Student: The target is the bacterial ribonuclease VapC: MAAPDGLLDTNILVYAFTTDPRCATAEKLLAKGCLVSVQGLNEFANVAHRKLGMSWSEIGDALTIIRTLCPRILPLDVETHAEAVAQAGRHGLSFYDALVIAAALRANCATLWSEDMQHGRIIDGRLRILNPFAVE

The starting binder is an antibody Fv: VH: QVQLVQSGAEVKKPGASVKVSCKASGYTFSDDLIHWVRQAPGQGLEWMGYIDPETDETKYNEKFKGKATMTSDTSASTAYMELSSLRSDDTAVYYCAREKNGLPALDYWGQGTTVTVSS VL: DIVMTQSPSTLSASVGDRVTITCKASQSIFSNLAWYQQKPGKAPKLLISDASTLRSGVPSRFSGSGSGTEFTLTISSLQPDDFATYFCQQVVEFPWTFGQGTKLEIK

Predicted starting complex, target first:
Amino acid sequence: MAAPDGLLDTNILVYAFTTDPRCATAEKLLAKGCLVSVQGLNEFANVAHRKLGMSWSEIGDALTIIRTLCPRILPLDVETHAEAVAQAGRHGLSFYDALVIAAALRANCATLWSEDMQHGRIIDGRLRILNPFAVE
Amino acid sequence: QVQLVQSGAEVKKPGASVKVSCKASGYTFSDDLIHWVRQAPGQGLEWMGYIDPETDETKYNEKFKGKATMTSDTSASTAYMELSSLRSDDTAVYYCAREKNGLPALDYWGQGTTVTVSS
Amino acid sequence: DIVMTQSPSTLSASVGDRVTITCKASQSIFSNLAWYQQKPGKAPKLLISDASTLRSGVPSRFSGSGSGTEFTLTISSLQPDDFATYFCQQVVEFPWTFGQGTKLEIK
């Protein structure tokens, strides 16, 4: 695998299933076979239903596409939760941002792809947060 | 006002080691990363790795693992890079450079330290 | 590793010319590209980050564009101070990698 191990935040997954101009960039990240977390899939399902108006059948199809393109799925477990609490306290993060960061750290990702966090921020000297839409 | 000042040129024999220093000023040293970049004579730039002075976390280009060791002394606002078991092809200019947290780029560079390895 | 390929390797131009240097990445780096200027015997200087963001203190005749795999650095009206070697760098994944450089020479 030539691509680096990077985790996709929920916003990336959501854009891939919209007509927003950011869709093309989001699709490239999915095609790279990045990591996703169960938490990210859960949030995607909720956003797709509530904001995109997708039926549960359509959401199921979308989740299948995501899991096919990004087969490494990170679990939501007590260890990730505990790391998230520590990260939130250490860096002054919202808890759900801290949970995504914790998942990425536990998986030894070098990159977290997210629109909602500060582009170029470095966590604990080893995880870099990148906004793939920084110039869009 | 950000400034990185490196130690002076070194001439070494094969098998020796060298430790290059990089003293930072004009910003809070522990806030940002220090990267090391080498440039062999007449060649381009090659990324070697970084250190986070806040956590001492390091990341090395695999090519330089076992060759380079990066450390920092936060109380002296100084980063160090030690090269071990020097060979003639380690002859190069070695730069330290800052990556400001939140800006993926090398925004300030030291003046470079020439290391010459000759038999 | 992501390979960054610059073209041309050497460019001869006259003061006042518009010059363009191209940098191609072996895979998408999105907008995660920096441009540096290096004069002989000196350290590189950051000109542009994020493909197109001009750094403070860099003359406005410099501009960057591109995304994905193809990027350009443009100097709209070449000045004597601009004769140097230029490097692109991807900053999306480790190891960070530079292009091989483009030497801009006086014609």

Where do they meet?

Tutor: The structures and outcomes here are all computed, and none has experimental support. Numbering runs sequentially along each chain; binder residues carry VH or VL, and the others belong to the target.

The VH loops lie along the target's stretch from His119 to Arg128. VH Asn101 and VH Gly102 hydrogen-bond to a strand backbone, VH Tyr50 and VH Asp52 bond to the backbone of Gly125 in a loop, and VH Glu99 forms a salt bridge with Arg128. The VL loops cover Trp113, the helix bearing Thr25, Lys28, Leu29 and Lys32, and Val135 near the target's C-terminus.

Student: Would VH Asn101→Lys help or hurt the interaction?

Tutor: It is predicted to hurt a great deal compared with the parent, meaning the best design so far. In CDR-H3, the asparagine rests against Ile122 and hydrogen-bonds to its backbone. With lysine, no reliable binding pose emerges. A long, charged side chain probably cannot reproduce the short amide's fit against the strand.

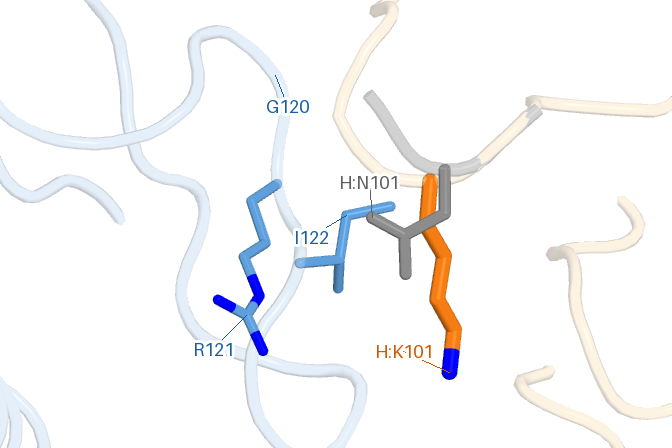
VH Asn101→Lys is laid onto the parent's pose, with the old side chain grey, the new one orange, and target Gly120, Arg121 and Ile122 blue. Each close-up shows one of several predicted models, with close polar atoms joined by dashes; the text follows the consensus of the predictions, so the two can differ.

Student: True or false: with VH Tyr50→Gly, the binder no longer binds as well as the parent.

Tutor: True, predicted binding is far weaker. This CDR-H2 tyrosine bonds to the backbone of Gly125, whereas the glycine variant cannot be placed with confidence. Removing both ring and hydroxyl plausibly leaves a gap and loosens the loop.

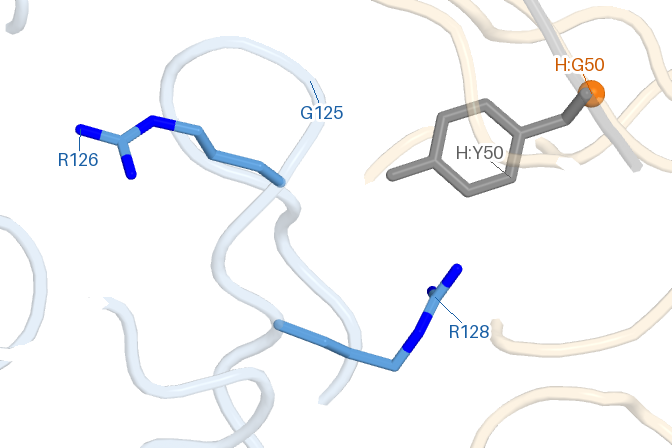
VH Tyr50→Gly is shown with target Gly125, Arg126 and Arg128.

Student: What happens to binding when the binder carries VL Val92→Leu?

Tutor: It probably deteriorates sharply. The CDR-L3 valine sits against Trp113, and with leucine the arrangement of the complex becomes uncertain. Both residues are hydrophobic, so shape is the likely issue: leucine reaches farther and branches at a different point.

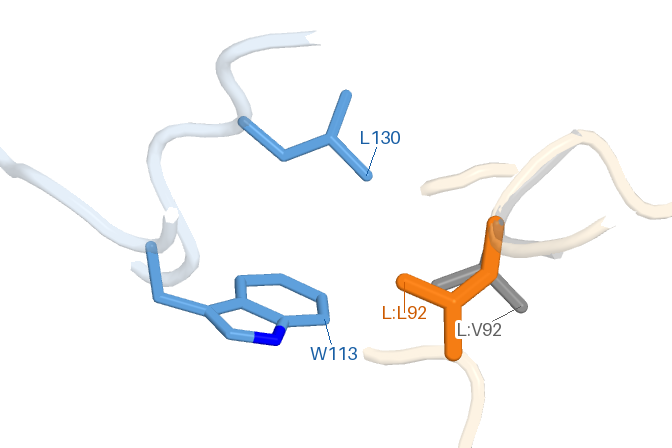
VL Val92→Leu is laid onto the parent's pose beside target Trp113 and Leu130.

Student: Is complex formation favoured or disfavoured by VL Glu93→Tyr?

Tutor: Strongly disfavoured, in the prediction. This CDR-L3 glutamate has no consistent contact with the target, yet the tyrosine variant yields no dependable pose. The contacts do not explain the loss. The starting design is still the parent.

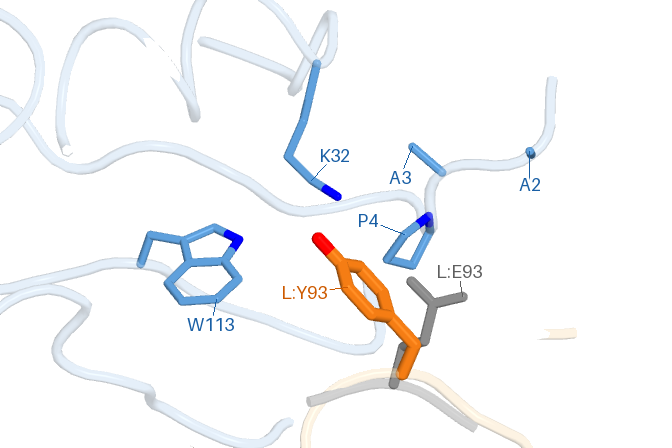
VL Glu93→Tyr is laid onto the parent's pose with target Ala2, Ala3, Pro4, Lys32 and Trp113.

Student: What is the expected binding outcome of VL Ser28→Glu?

Tutor: Probably much improved binding. The CDR-L1 serine only grazes Lys28 on the target's helix, while glutamate forms a salt bridge with it. The added reach and negative charge seem well matched to that lysine. This variant becomes the parent.

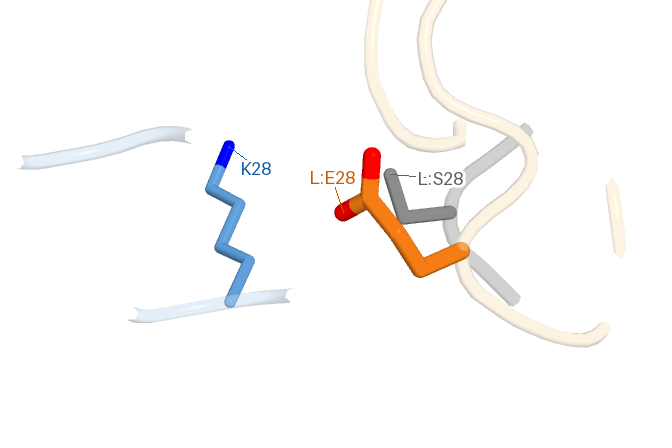
VL Ser28→Glu is shown with target Lys28.

Student: Rate VL Asn32→Trp as a modification to binding.

Tutor: Harmful, most likely. The CDR-L1 asparagine lightly brushes Trp113, His119 and Leu130. Tryptophan presses against Trp113, His119, Asn131 and Ala134, but VH Pro104 loses its packing with His119, Gly120 and Leu130. The large ring may win its own contacts by displacing CDR-H3, and the mutation is not kept.

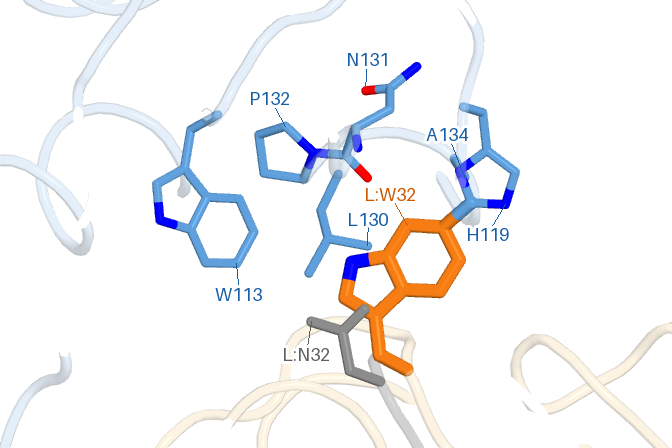
VL Asn32→Trp is shown with target Trp113, His119, Leu130, Asn131, Pro132 and Ala134.

Student: Would VH Glu57→Val help or hurt?

Tutor: Help, according to the prediction. The CDR-H2 glutamate lies against Gly125 and Arg126 without forming a salt bridge. Valine keeps the Gly125 contact, while VH Pro104 loses touch with Leu130. These contacts do not readily explain the gain, though shedding a negative charge near Asp124 might contribute. The mutation joins VL Glu28 in the parent.

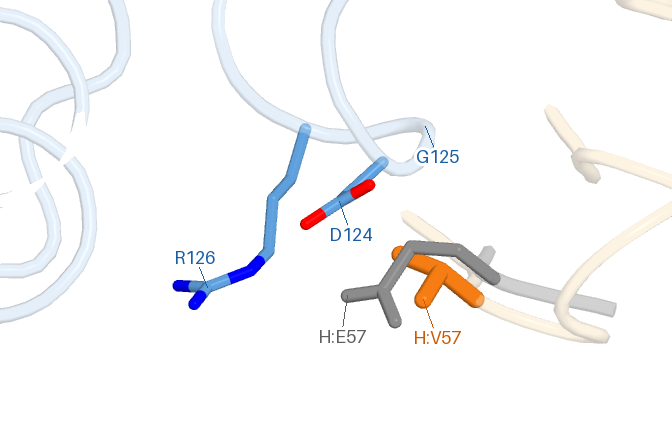
VH Glu57→Val is shown with target Asp124, Gly125 and Arg126.

Student: True or false: with VL Asn32→Val, the binder no longer binds as well as the parent.

Tutor: False; it is predicted to bind better. Where asparagine only skims Trp113, His119 and Leu130, valine settles against Leu130. Packing also appears between VH Pro104 and Leu130, VL Phe30 and Pro132, and VL Asp50 and His119. A modest hydrophobic side chain seems to fill this space without the crowding suspected for tryptophan. This mutation is carried forward too.

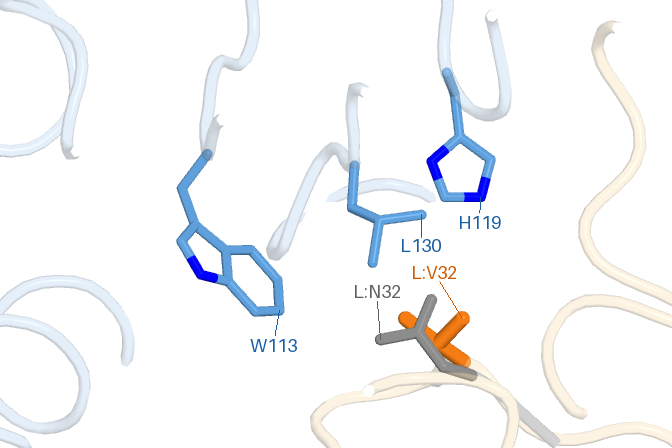
VL Asn32→Val is shown with target Trp113, His119 and Leu130.

Student: What happens to binding with VL Val32→Leu?

Tutor: It probably stays level. Leucine retains the Leu130 contact and also reaches Trp113, while VL Trp96 comes away from Arg128. The position appears to accept either aliphatic residue, and the parent keeps valine.

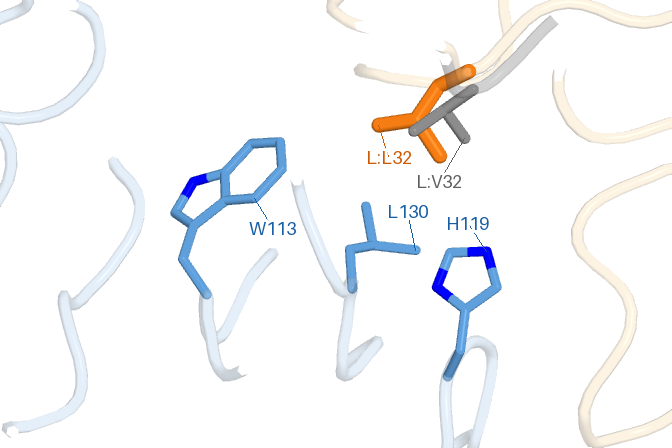
VL Val32→Leu is shown with target Trp113, His119 and Leu130.

Student: Is complex formation favoured or disfavoured by VL Ser31→Tyr?

Tutor: Neither; it is predicted to be about the same. The CDR-L1 serine touches Val135. Tyrosine spreads over His119 and the stretch from Asn131 to Val135, hydrogen-bonding to the backbones of Asn131 and Phe133. Meanwhile, VL Val32 trades Leu130 for His119, and VL Asp50 loses its packing against His119. The gains and losses may cancel, and serine stays.

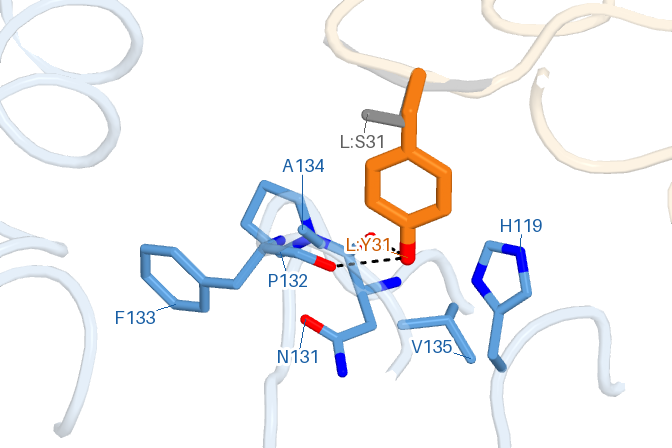
VL Ser31→Tyr is shown with target His119 and Asn131 through Val135.

Student: What is the expected outcome of VH Tyr50→Phe?

Tutor: Probably diminished binding. Without the hydroxyl, the hydrogen bond to the Gly125 backbone disappears, and the ring makes only glancing contact with Gly125 and Arg128. Together with the glycine step, this suggests that the hydroxyl matters and a ring alone is insufficient. Tyrosine is retained.

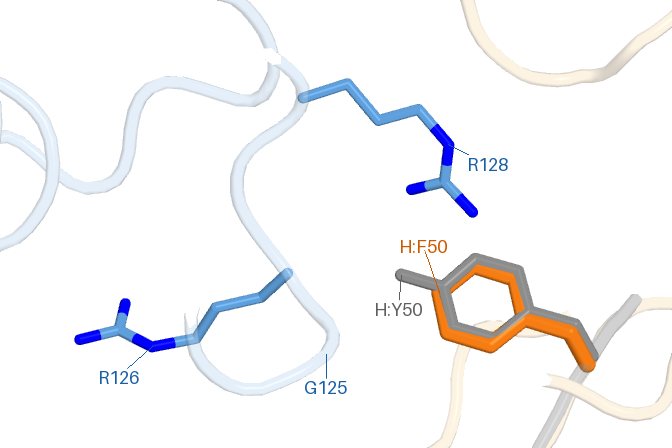
VH Tyr50→Phe is shown with target Gly125, Arg126 and Arg128.

Student: How would you rate VH Gly102→Tyr?

Tutor: Neutral, most likely. The backbone-to-backbone bond from CDR-H3 to Gly120 survives, and tyrosine adds a hydrogen bond to Gln118 and packing against Gln118 and Arg121. Packing is lost, however, between VH Asn101 and Ile122, VL Val32 and Leu130, and VL Asp50 and His119. It looks like an even exchange, and the parent is unchanged.

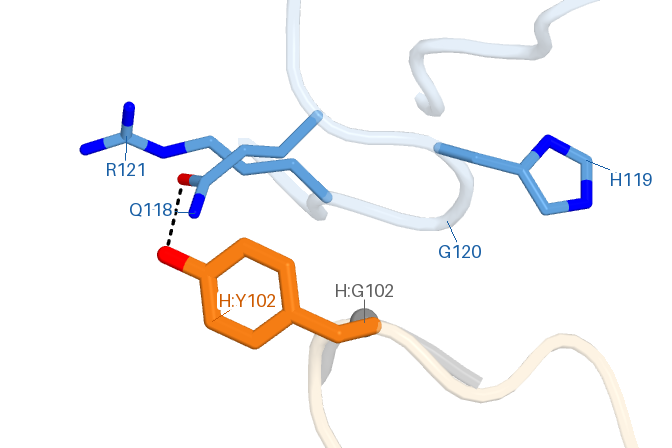
VH Gly102→Tyr is shown with target Gln118, His119, Gly120 and Arg121.

Student: Would VH Leu33→Ile help or hurt?

Tutor: Neither, really, as modelled. Both isomers rest against Ile122 from CDR-H1. VH Tyr50 gains a hydrogen bond to Arg128, while VL Trp96 loses its contact with that arginine. Either hydrophobic shape seems adequate, and leucine remains.

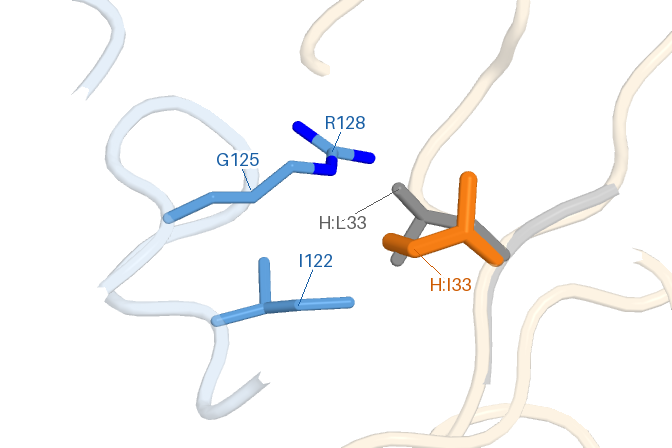
VH Leu33→Ile is shown with target Ile122, Gly125 and Arg128.

Student: True or false: with VH Glu99→Tyr, the binder no longer binds as well as the parent.

Tutor: True, it is expected to bind less well. Tyrosine at this CDR-H3 position still touches Ile122 and adds a bond to the Gly120 backbone, but the salt bridge with Arg128 is gone. The backbones of VL Val91 and VL Val92 now bond to Arg128, and VH Asn101 meets Arg121. Against that, VH Pro104 and VL Val32 leave Leu130, and VL Asp50 loses its packing with His119. The new contacts apparently cannot replace the charge pair and the lost packing, so glutamate stays.

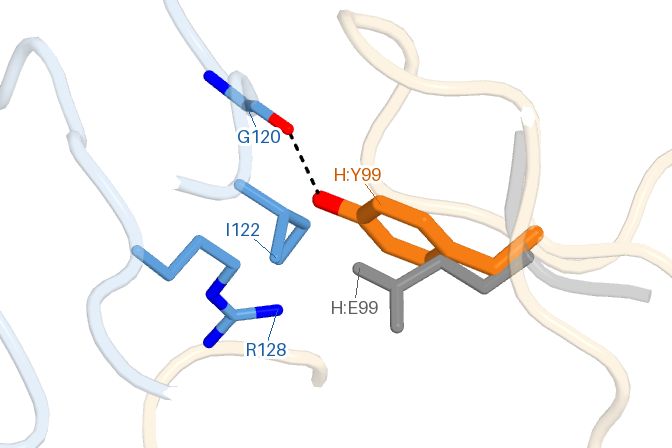
VH Glu99→Tyr is shown with target Gly120, Ile122 and Arg128.

Student: What happens to binding when the binder carries VH Thr55→Arg?

Tutor: It probably stays level. The CDR-H2 threonine lies against Asp124, and arginine keeps that contact while adding a salt bridge. The cost of ordering and desolvating a long side chain may offset the attraction. The parent keeps threonine.

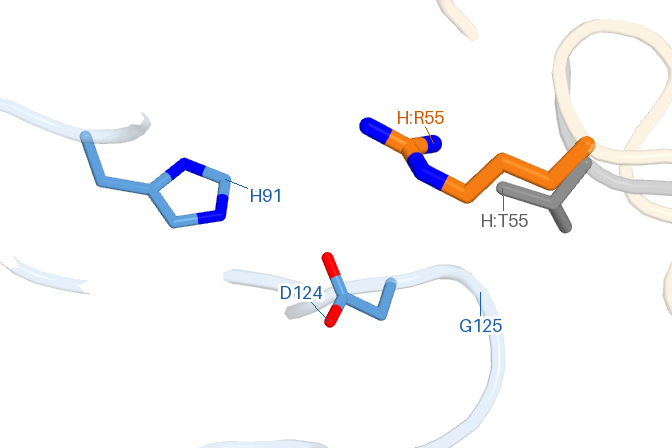
VH Thr55→Arg is shown with target His91, Asp124 and Gly125.

Student: Which design ranks best overall?

Tutor: The one carrying VH Glu57→Val/VL Ser28→Glu/VL Asn32→Val. Its interface is modelled with confidence, and its predicted binding is far better than that of the start.

Its sequence is: VH: QVQLVQSGAEVKKPGASVKVSCKASGYTFSDDLIHWVRQAPGQGLEWMGYIDPETDVTKYNEKFKGKATMTSDTSASTAYMELSSLRSDDTAVYYCAREKNGLPALDYWGQGTTVTVSS VL: DIVMTQSPSTLSASVGDRVTITCKASQEIFSVLAWYQQKPGKAPKLLISDASTLRSGVPSRFSGSGSGTEFTLTISSLQPDDFATYFCQQVVEFPWTFGQGTKLEIK

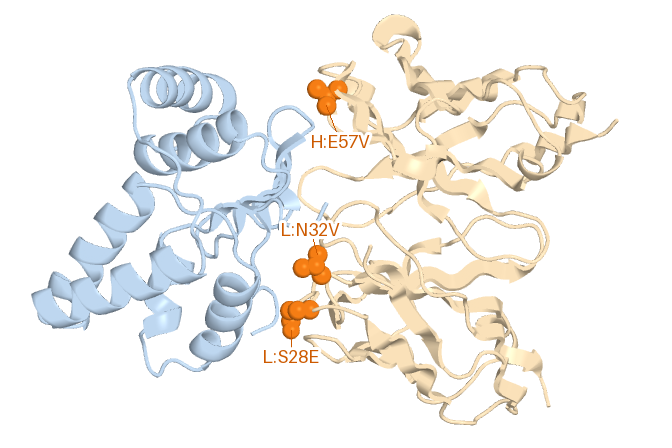
The whole final complex is shown with the target pale blue, the binder pale orange, and the side chains that differ from the start as orange spheres.

Student: So what does this target want from a binder?

Tutor: The predictions favour hydrogen bonds to its backbone, from the hydroxyl of VH Tyr50 to Gly125 and from the short amide of VH Asn101 to Ile122. They also favour acidic partners for its basic residues, with VH Glu99 facing Arg128 and VL Glu28 facing target Lys28. Around Trp113 and Leu130 they prefer hydrophobic side chains of modest size: valine at VL 92, and valine or leucine at VL 32. Valine outranks glutamate at VH 57, and either leucine or isoleucine at VH 33 suits Ile122.

They argue against tryptophan at VL 32, leucine at VL 92, tyrosine at VL 93 or VH 99, lysine at VH 101, and losing the hydroxyl at VH 50. Larger residues at VL 31, VH 55 and VH 102 add contacts without a predicted gain, so each new contact is best weighed against what it may cost, especially in the packing around His119 and Leu130.